Our target was a thioredoxin family protein from Polyangium. Its site was a patch of loops, partly hydrophobic and with backbone available for hydrogen bonding, bordered by a strand and by helices bearing charged side chains.

Here is the target: MPSGSGRRGGGGLSTGGQPRLLEFTSGSCAACARMAPIVNQVERRCLAEADGSLVHVNIDEPEGEALAEHYEVRALPTFVGIDAQGAEVLRMVGVQTREKLASALGEVRGRACPPI

And here is the starting design, a 74-residue minibinder: ENSISLFIRGKDGRRYYVQLDEEDLKLLEGFSDEEIAELLKDAVESFAKTVESEEEFERKVREEVEKIRKRKKR

Structure prediction before any mutation:
């Protein structure tokens, strides 16, 4: 089991139980602001129904910081894909294209995203 | 346009940030942003034990970036 699994419930953030793509951001992160519209576009097109596959992790919150510590996130924005056990299966750092983000989200959720 | 923010929480409880802009990242041409973050991760975590200002964190990060650049030229 990943060291963070069941150890820290995340106070409203869940890292176990299903595959997820975690987006780590901060209000102090200029690159995150540039990434935000891209994330919103992919989220709207790929997750027409909320299914929990994309989780916004704000490290300005205690739970978000704890997750960043767990996955050893030190750069923002960072995307971490995890399996149902919370183990990291992919990582993308920095501003991503719509295509890469959609591809990663589809890979993590096991279902390709619709064309954007 | 390409940029990332590196961050740590120092031993004083404050969080420190450094933005690596396009010029900084070009010094590491041939590495992706993901590779750069991974190469810097251990160093940045060690800096958390000593840095007391954002200026000091930025200086240490930029020194580490230069070390990585020189090692790539092998």
């Amino acid at each position: 089991m990943p060291s963070g699994s069941g150890r820290r419930g995340g106070g409203g953030l869940s890292t176990g139980g299903q595959p997820r793509l975690l987006e780590f951001t901060s209000g102090s992160c200029a690159a995150c602001a540039r990434m935000a519209p891209i994330v919103n576009q992919v989220e709207r097109r790929c997750l027409a129904e909320a299914d929990g596959s994309l989780v916004h992790v704000n490290i300005d919150e205690p739970e978000g910081e704890a997750l960043a510590e767990h996955y050893e996130v030190r750069a923002l924005p960072t995307f971490v894909g995890i399996d149902a056990q919370g183990a990291e299966v992919l990582r993308m750092v920095g501003v991503q294209t719509r295509e890469k983000l959609a591809s990663a989200l589809g890979e993590v959720r096991g279902r390709a995203c619709p064309p954007i | 346009e390409n940029s990332i923010s590196l961050f740590i929480r120092g031993k004083d409880g404050r969080r420190y940030y450094v933005q690596l802009d396009e010029e900084d990242l070009k010094l590491l041409e041939g590495f992706s942003d993901e590779e750069i973050a991974e190469l810097l991760k251990d160093a940045v975590e060690s800096f958390a034990k000593t840095v007391e200002s954002e200026e000091e964190f930025e200086r240490k990060v930029r020194e580490e970036v230069e070390k990585i650049r020189k090692r790539k030229k092998r």

The binder's first strand paired with the backbone of target R74 and L76, while its second strand and second helix made contacts nearby. Every structure and change in binding we will discuss was computed, and none was measured at the bench. Each variant was built on the running best, initially the starting design.

## Variant 1: L6A and F7L

We began in the first strand, where binder L6 touched target A75, and binder F7 lay against target I59 and V73 through L76. The L6A, F7L variant was predicted to be a weaker binder than the running best. It had no reliable pose. Smaller side chains may have underfilled the site, though we cannot separate the swaps.

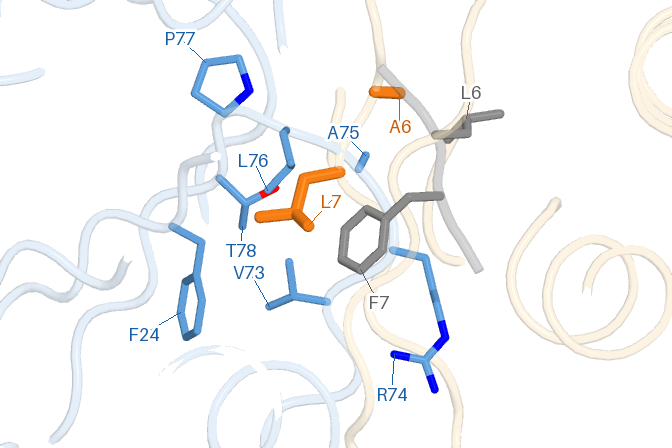
F7L and L6A are overlaid on the earlier pose near target V73 to L76, with old side chains gray, new ones orange and target residues blue. Only one of the repeated predictions is pictured each time, with dashes for its possible hydrogen bonds; the description keeps to bonds found in a majority of the models.

## Variant 2: S5V, L6N and K41E

Binder S5 and L6 touched target C29 and A75, respectively, and binder K41 formed a salt bridge with target E72. With these swaps, the binder was predicted to hold the target less firmly. Its placement was uncertain, but putting glutamate opposite glutamate plausibly contributed.

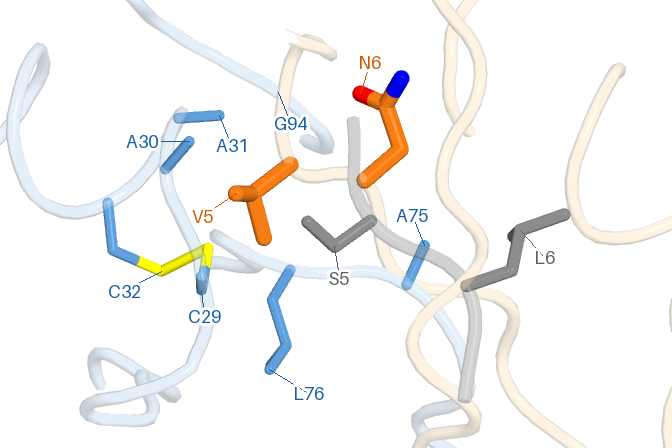
S5V and L6N are overlaid on the earlier pose near target C29, A75 and L76.

## Variant 3: L6W and Y17L

Binder L6 rested on target A75, while Y17, in the binder's second strand, touched target S26 and S28 and hydrogen-bonded to the former. This variant's affinity was estimated to be far lower than that of the running best. No dependable pose emerged. Crowding by tryptophan or loss of the tyrosine ring could have been responsible.

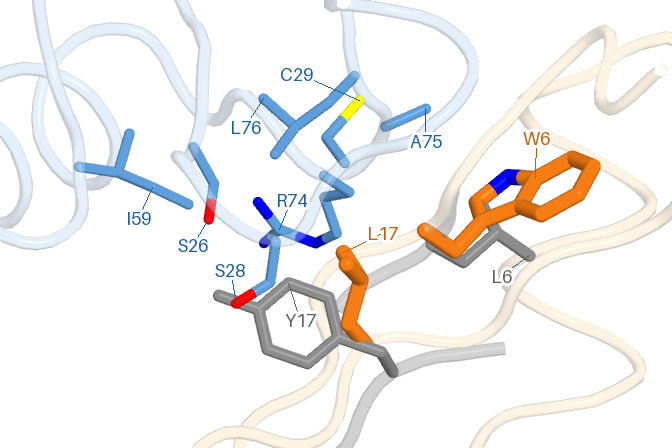
Y17L and L6W are shown with target S26, S28, I59 and A75.

## Variant 4: S5A and Y17F

Each swap removed a hydroxyl, from binder S5 beside target C29 and from binder Y17 at target S26. As a result, predicted affinity increased, and this became the running best.

Binder A5 kept the contact with target C29 and the backbone bond to target L76. Binder F17 lost the hydrogen bond but touched target I59 as well as S26 and S28. Together, the less polar side chains probably suited this partly hydrophobic surface.

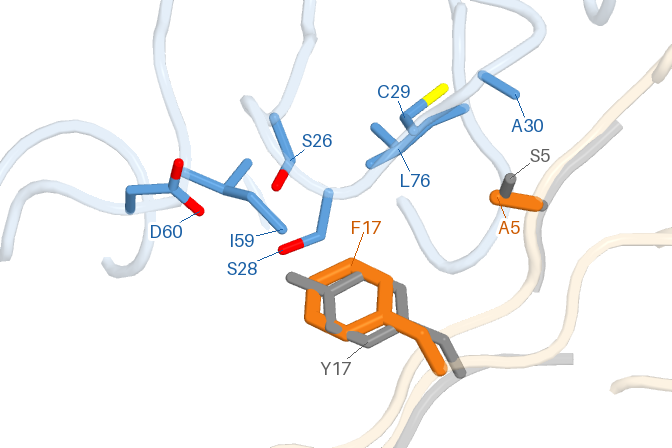
Y17F and S5A are shown with target S26, S28, C29 and I59.

## Variant 5: F17M, Q19F and D33N

Binder F17 lay against target S26, S28 and I59, and binder Q19 hydrogen-bonded to the backbone of target S28 and A30. In the second helix, binder D33 touched target V93 and G94. The swaps appeared highly detrimental to predicted binding. There was no trustworthy pose, but phenylalanine cannot supply glutamine's side-chain hydrogen bonds, which suggests one cause.

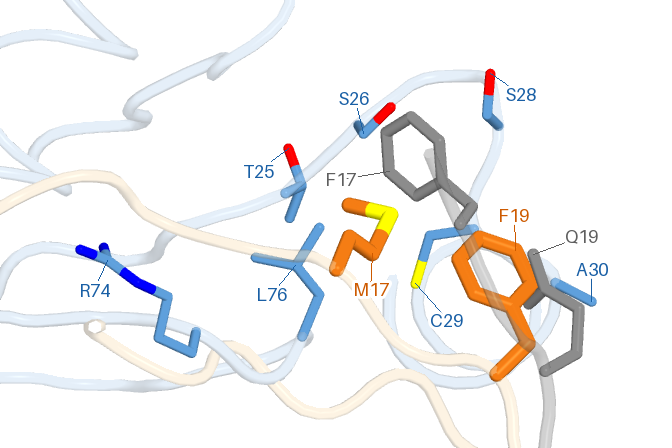
F17M and Q19F are overlaid on the earlier pose near target S26, S28 and A30.

## Variant 6: A5W and L6D

Back in the first strand, binder A5 sat against target C29, and binder L6 against target A75. The A5W, L6D variant was predicted to be a much weaker binder than the running best. It could not be placed with confidence. Added bulk, a charge facing a nonpolar residue, or both may have disrupted the backbone pairing.

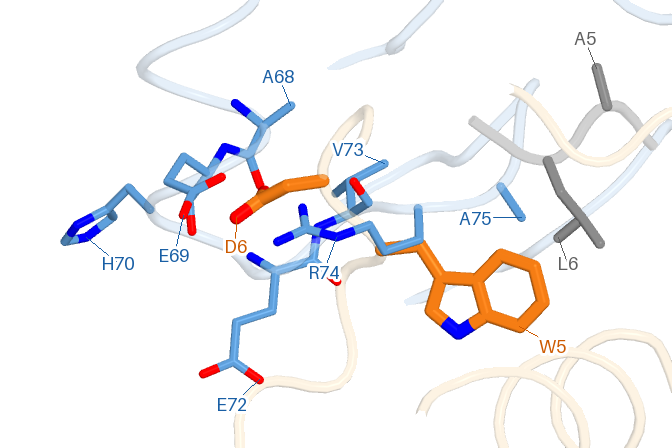
A5W and L6D are overlaid on the earlier pose near target E72 to A75.

## Variant 7: S3M and I4M

Binder S3, in the opening loop, and binder I4, in the first strand, only grazed the target around A31, L76 and G94. With two methionines, the modelled binder held the target more firmly, and both were carried forward.

Binder M3 made a backbone hydrogen bond with target V95, and binder M4 settled on target V93. Binder E34 and A37 also gained contacts along that target strand. Flexible side chains perhaps let this whole edge seat more closely.

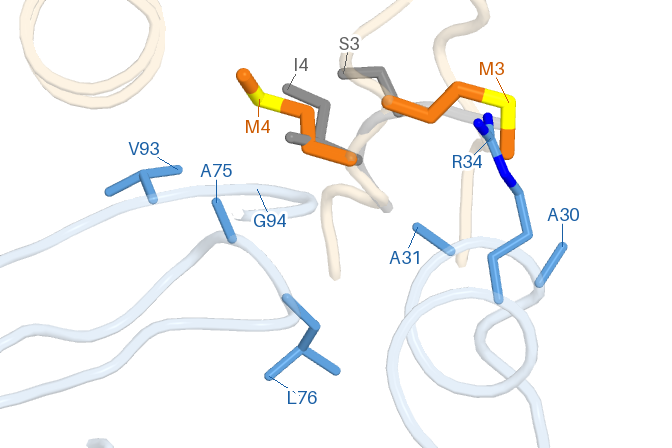
S3M and I4M are shown with target A31, R34, V93 and G94.

## Variant 8: K41Y

Binder K41 paired with target E72 and leaned on target R74. The K41Y variant's affinity was estimated to be far below that of the running best. Tyrosine still touched target R74, but the salt bridge was gone, and binder M4 and E34 lost contacts on the target strand. The charge pair probably helped position the wider interface.

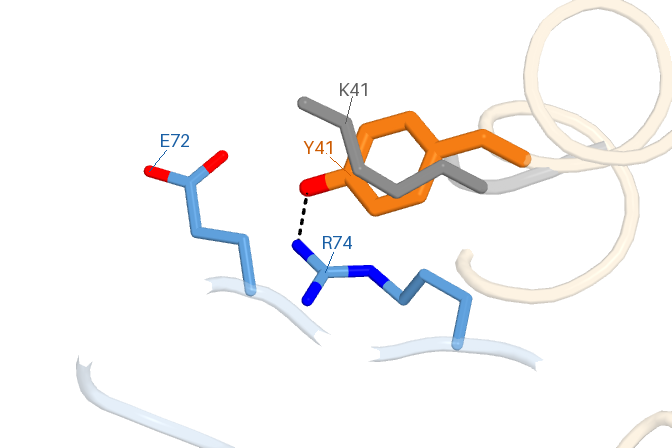
K41Y is shown with target E72 and R74.

## Variant 9: A5P and F7W

Binder A5 and F7 made the backbone bonds to target L76 and R74, respectively. As a result of these swaps, computed affinity decreased sharply. The pose was unresolved. Proline lacks a backbone amide hydrogen and may have spoiled the pairing, while tryptophan may have been too large.

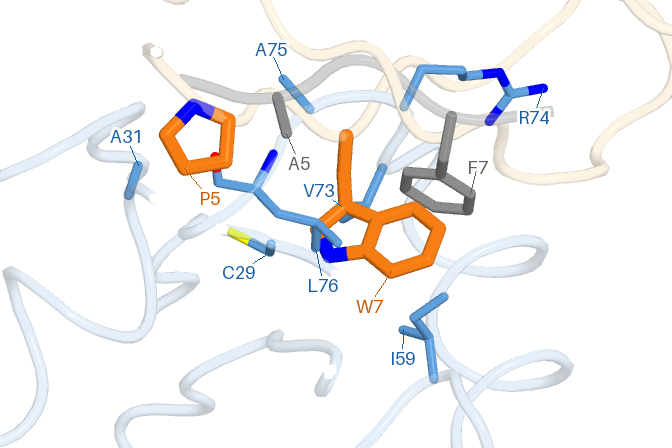
F7W and A5P are overlaid on the earlier pose near target C29, I59, R74 and L76.

## Variant 10: E34F

Binder E34, in the second helix, lay against target M92 and V93 and hydrogen-bonded to the latter's backbone. E34F appeared detrimental to predicted binding. The phenylalanine met target R74 instead. Binder D33 gained bonds to the target backbone, but binder A37 left target V93, and binder R15 lost its salt bridge to target E65. Glutamate had seemingly helped keep the helix in place.

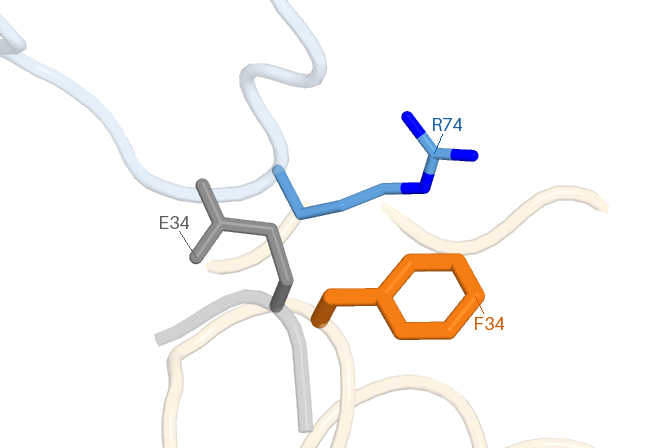
E34F is shown beside target R74, with the old binder overlaid on the new pose.

## Variant 11: M4I

Binder M4 rested on target V93, and this swap restored the original isoleucine. The M4I variant was predicted to be a far weaker binder than the running best. Isoleucine only brushed the target, and the bonds from binder M3 to target V95 and binder E34 to target V93 disappeared. This isolated position 4, suggesting that methionine's unbranched reach supported the surrounding contacts.

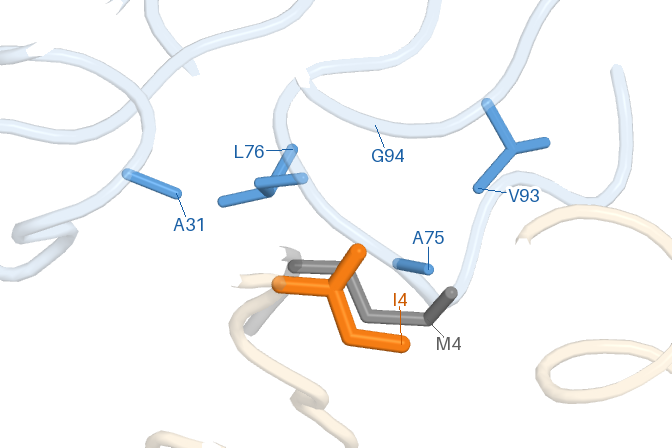
M4I is shown with target A31, L76, V93 and G94.

## Variant 12: M4L and A5E

These swaps replaced binder M4, on target V93, and binder A5, on target C29. With them, the binder was expected to hold the target much less firmly. Leucine touched target A75 instead, and binder M3 lost its bond to target V95. Glutamate kept alanine's contacts, though its charge may have been costly there. Either swap could explain the drop.

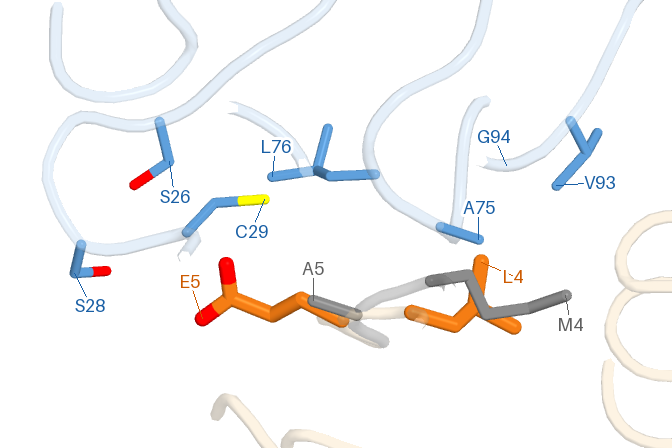
A5E and M4L are shown with target C29, A75, L76 and V93.

## Variant 13: D33P

Binder D33 sat against target V93. The D33P variant's affinity was estimated to be higher than that of the running best, which it replaced. Proline touched the same valine, so the contacts alone did not explain the gain. A nonpolar ring may have suited that neighbor better than a carboxylate, or steadied the local backbone.

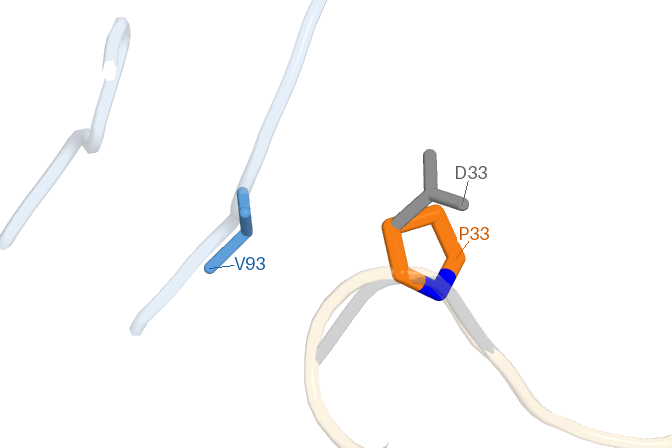
D33P is shown with target V93.

## Variant 14: E22P, E23D and L27Q

In the first helix, binder E22 formed a salt bridge with target R34, while binder E23 and L27 made no lasting target contact. Following these swaps, predicted affinity increased, and all three were kept.

None of the new residues consistently touched the target. Binder M3, however, took over from binder N2 against target A30 and A31. The benefit was probably indirect, and we cannot assign it to one swap.

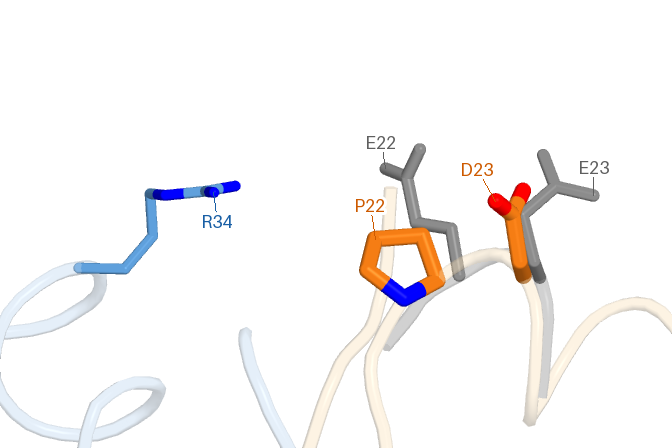
E22P and E23D are shown with target R34.

## Variant 15: M3F and A5I

Binder M3 now touched target A30, A31 and R34 and bonded to the backbone of target V95, while binder A5 remained on target C29. M3F with A5I appeared strongly detrimental to computed binding. Both new side chains kept those neighbors, but the V95 bond vanished, as did the bonds from binder Q19 to target S28 and A30. Extra bulk may have pushed these partners apart.

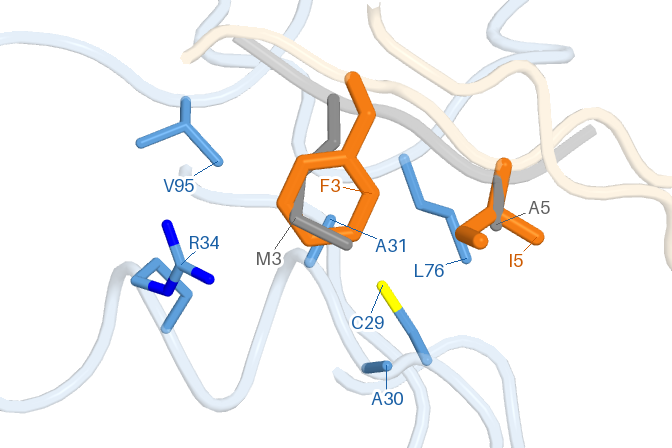
M3F and A5I are shown with target C29, A30, R34 and V95.

## Variant 16: M4I

Binder M4, still on target V93, was swapped for isoleucine in the updated running best. This variant was predicted to be the weaker binder of the two. Isoleucine again made only glancing contact, and binder M3 again lost its bond to target V95, supporting the idea that methionine helped seat its neighbor.

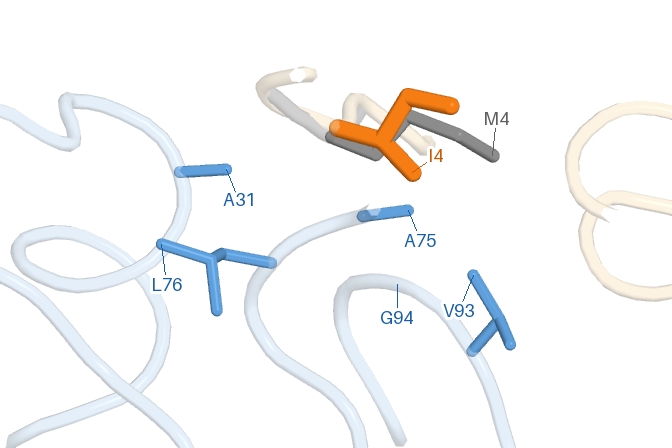
M4I is shown with target A75, L76, V93 and G94.

## What the target wanted

The best design overall was variant 14, carrying S3M, I4M, S5A, Y17F, E22P, E23D, L27Q and D33P. Its interface was modelled with confidence, and it was predicted to bind far better than the start.

Here is its sequence: ENMMALFIRGKDGRRYFVQLDPDDLKQLEGFSPEEIAELLKDAVESFAKTVESEEEFERKVREEVEKIRKRKKR

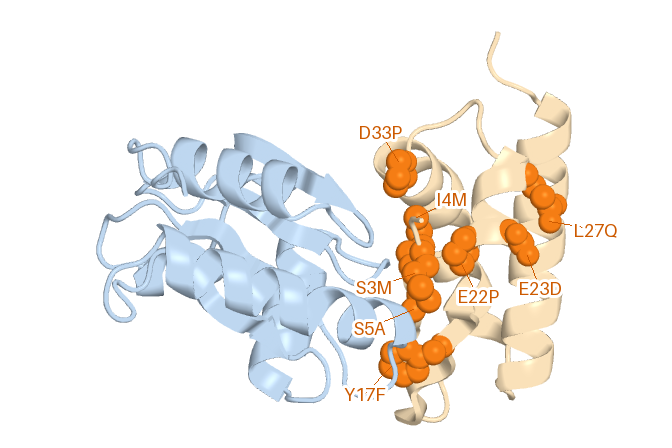
The final complex shows the target in pale blue and the binder in pale orange, with side chains changed from the start as orange spheres.

So what should we take away? The predictions favored a binder strand paired with the backbone of target R74 and L76. Along it, they favored a flexible methionine at binder position 4 against target V93, a small alanine at 5 against target C29, leucine at 6 on target A75, and phenylalanine at 7 against target I59 and V73 to L76. Nearby, binder M3 bonded to the backbone of target V95, binder F17 laid a ring on target S26, S28 and I59, and polar binder Q19 bonded to the target backbone. Apart from position 4, these preferences rested on combined swaps.

In the binder's second helix, single swaps favored proline at 33 and glutamate at 34, both by target V93, and a positive lysine at 41 opposite target E72. Binder R9 and R15 paired with target E65, and binder E45 with target R74, though these were never varied.

The predictions argued against isoleucine at binder position 4 and aromatic rings at 34 or 41. More tentatively, they discouraged bulk, charge or proline at 5, replacing leucine at 6, and giving up the ring at 7 or 17.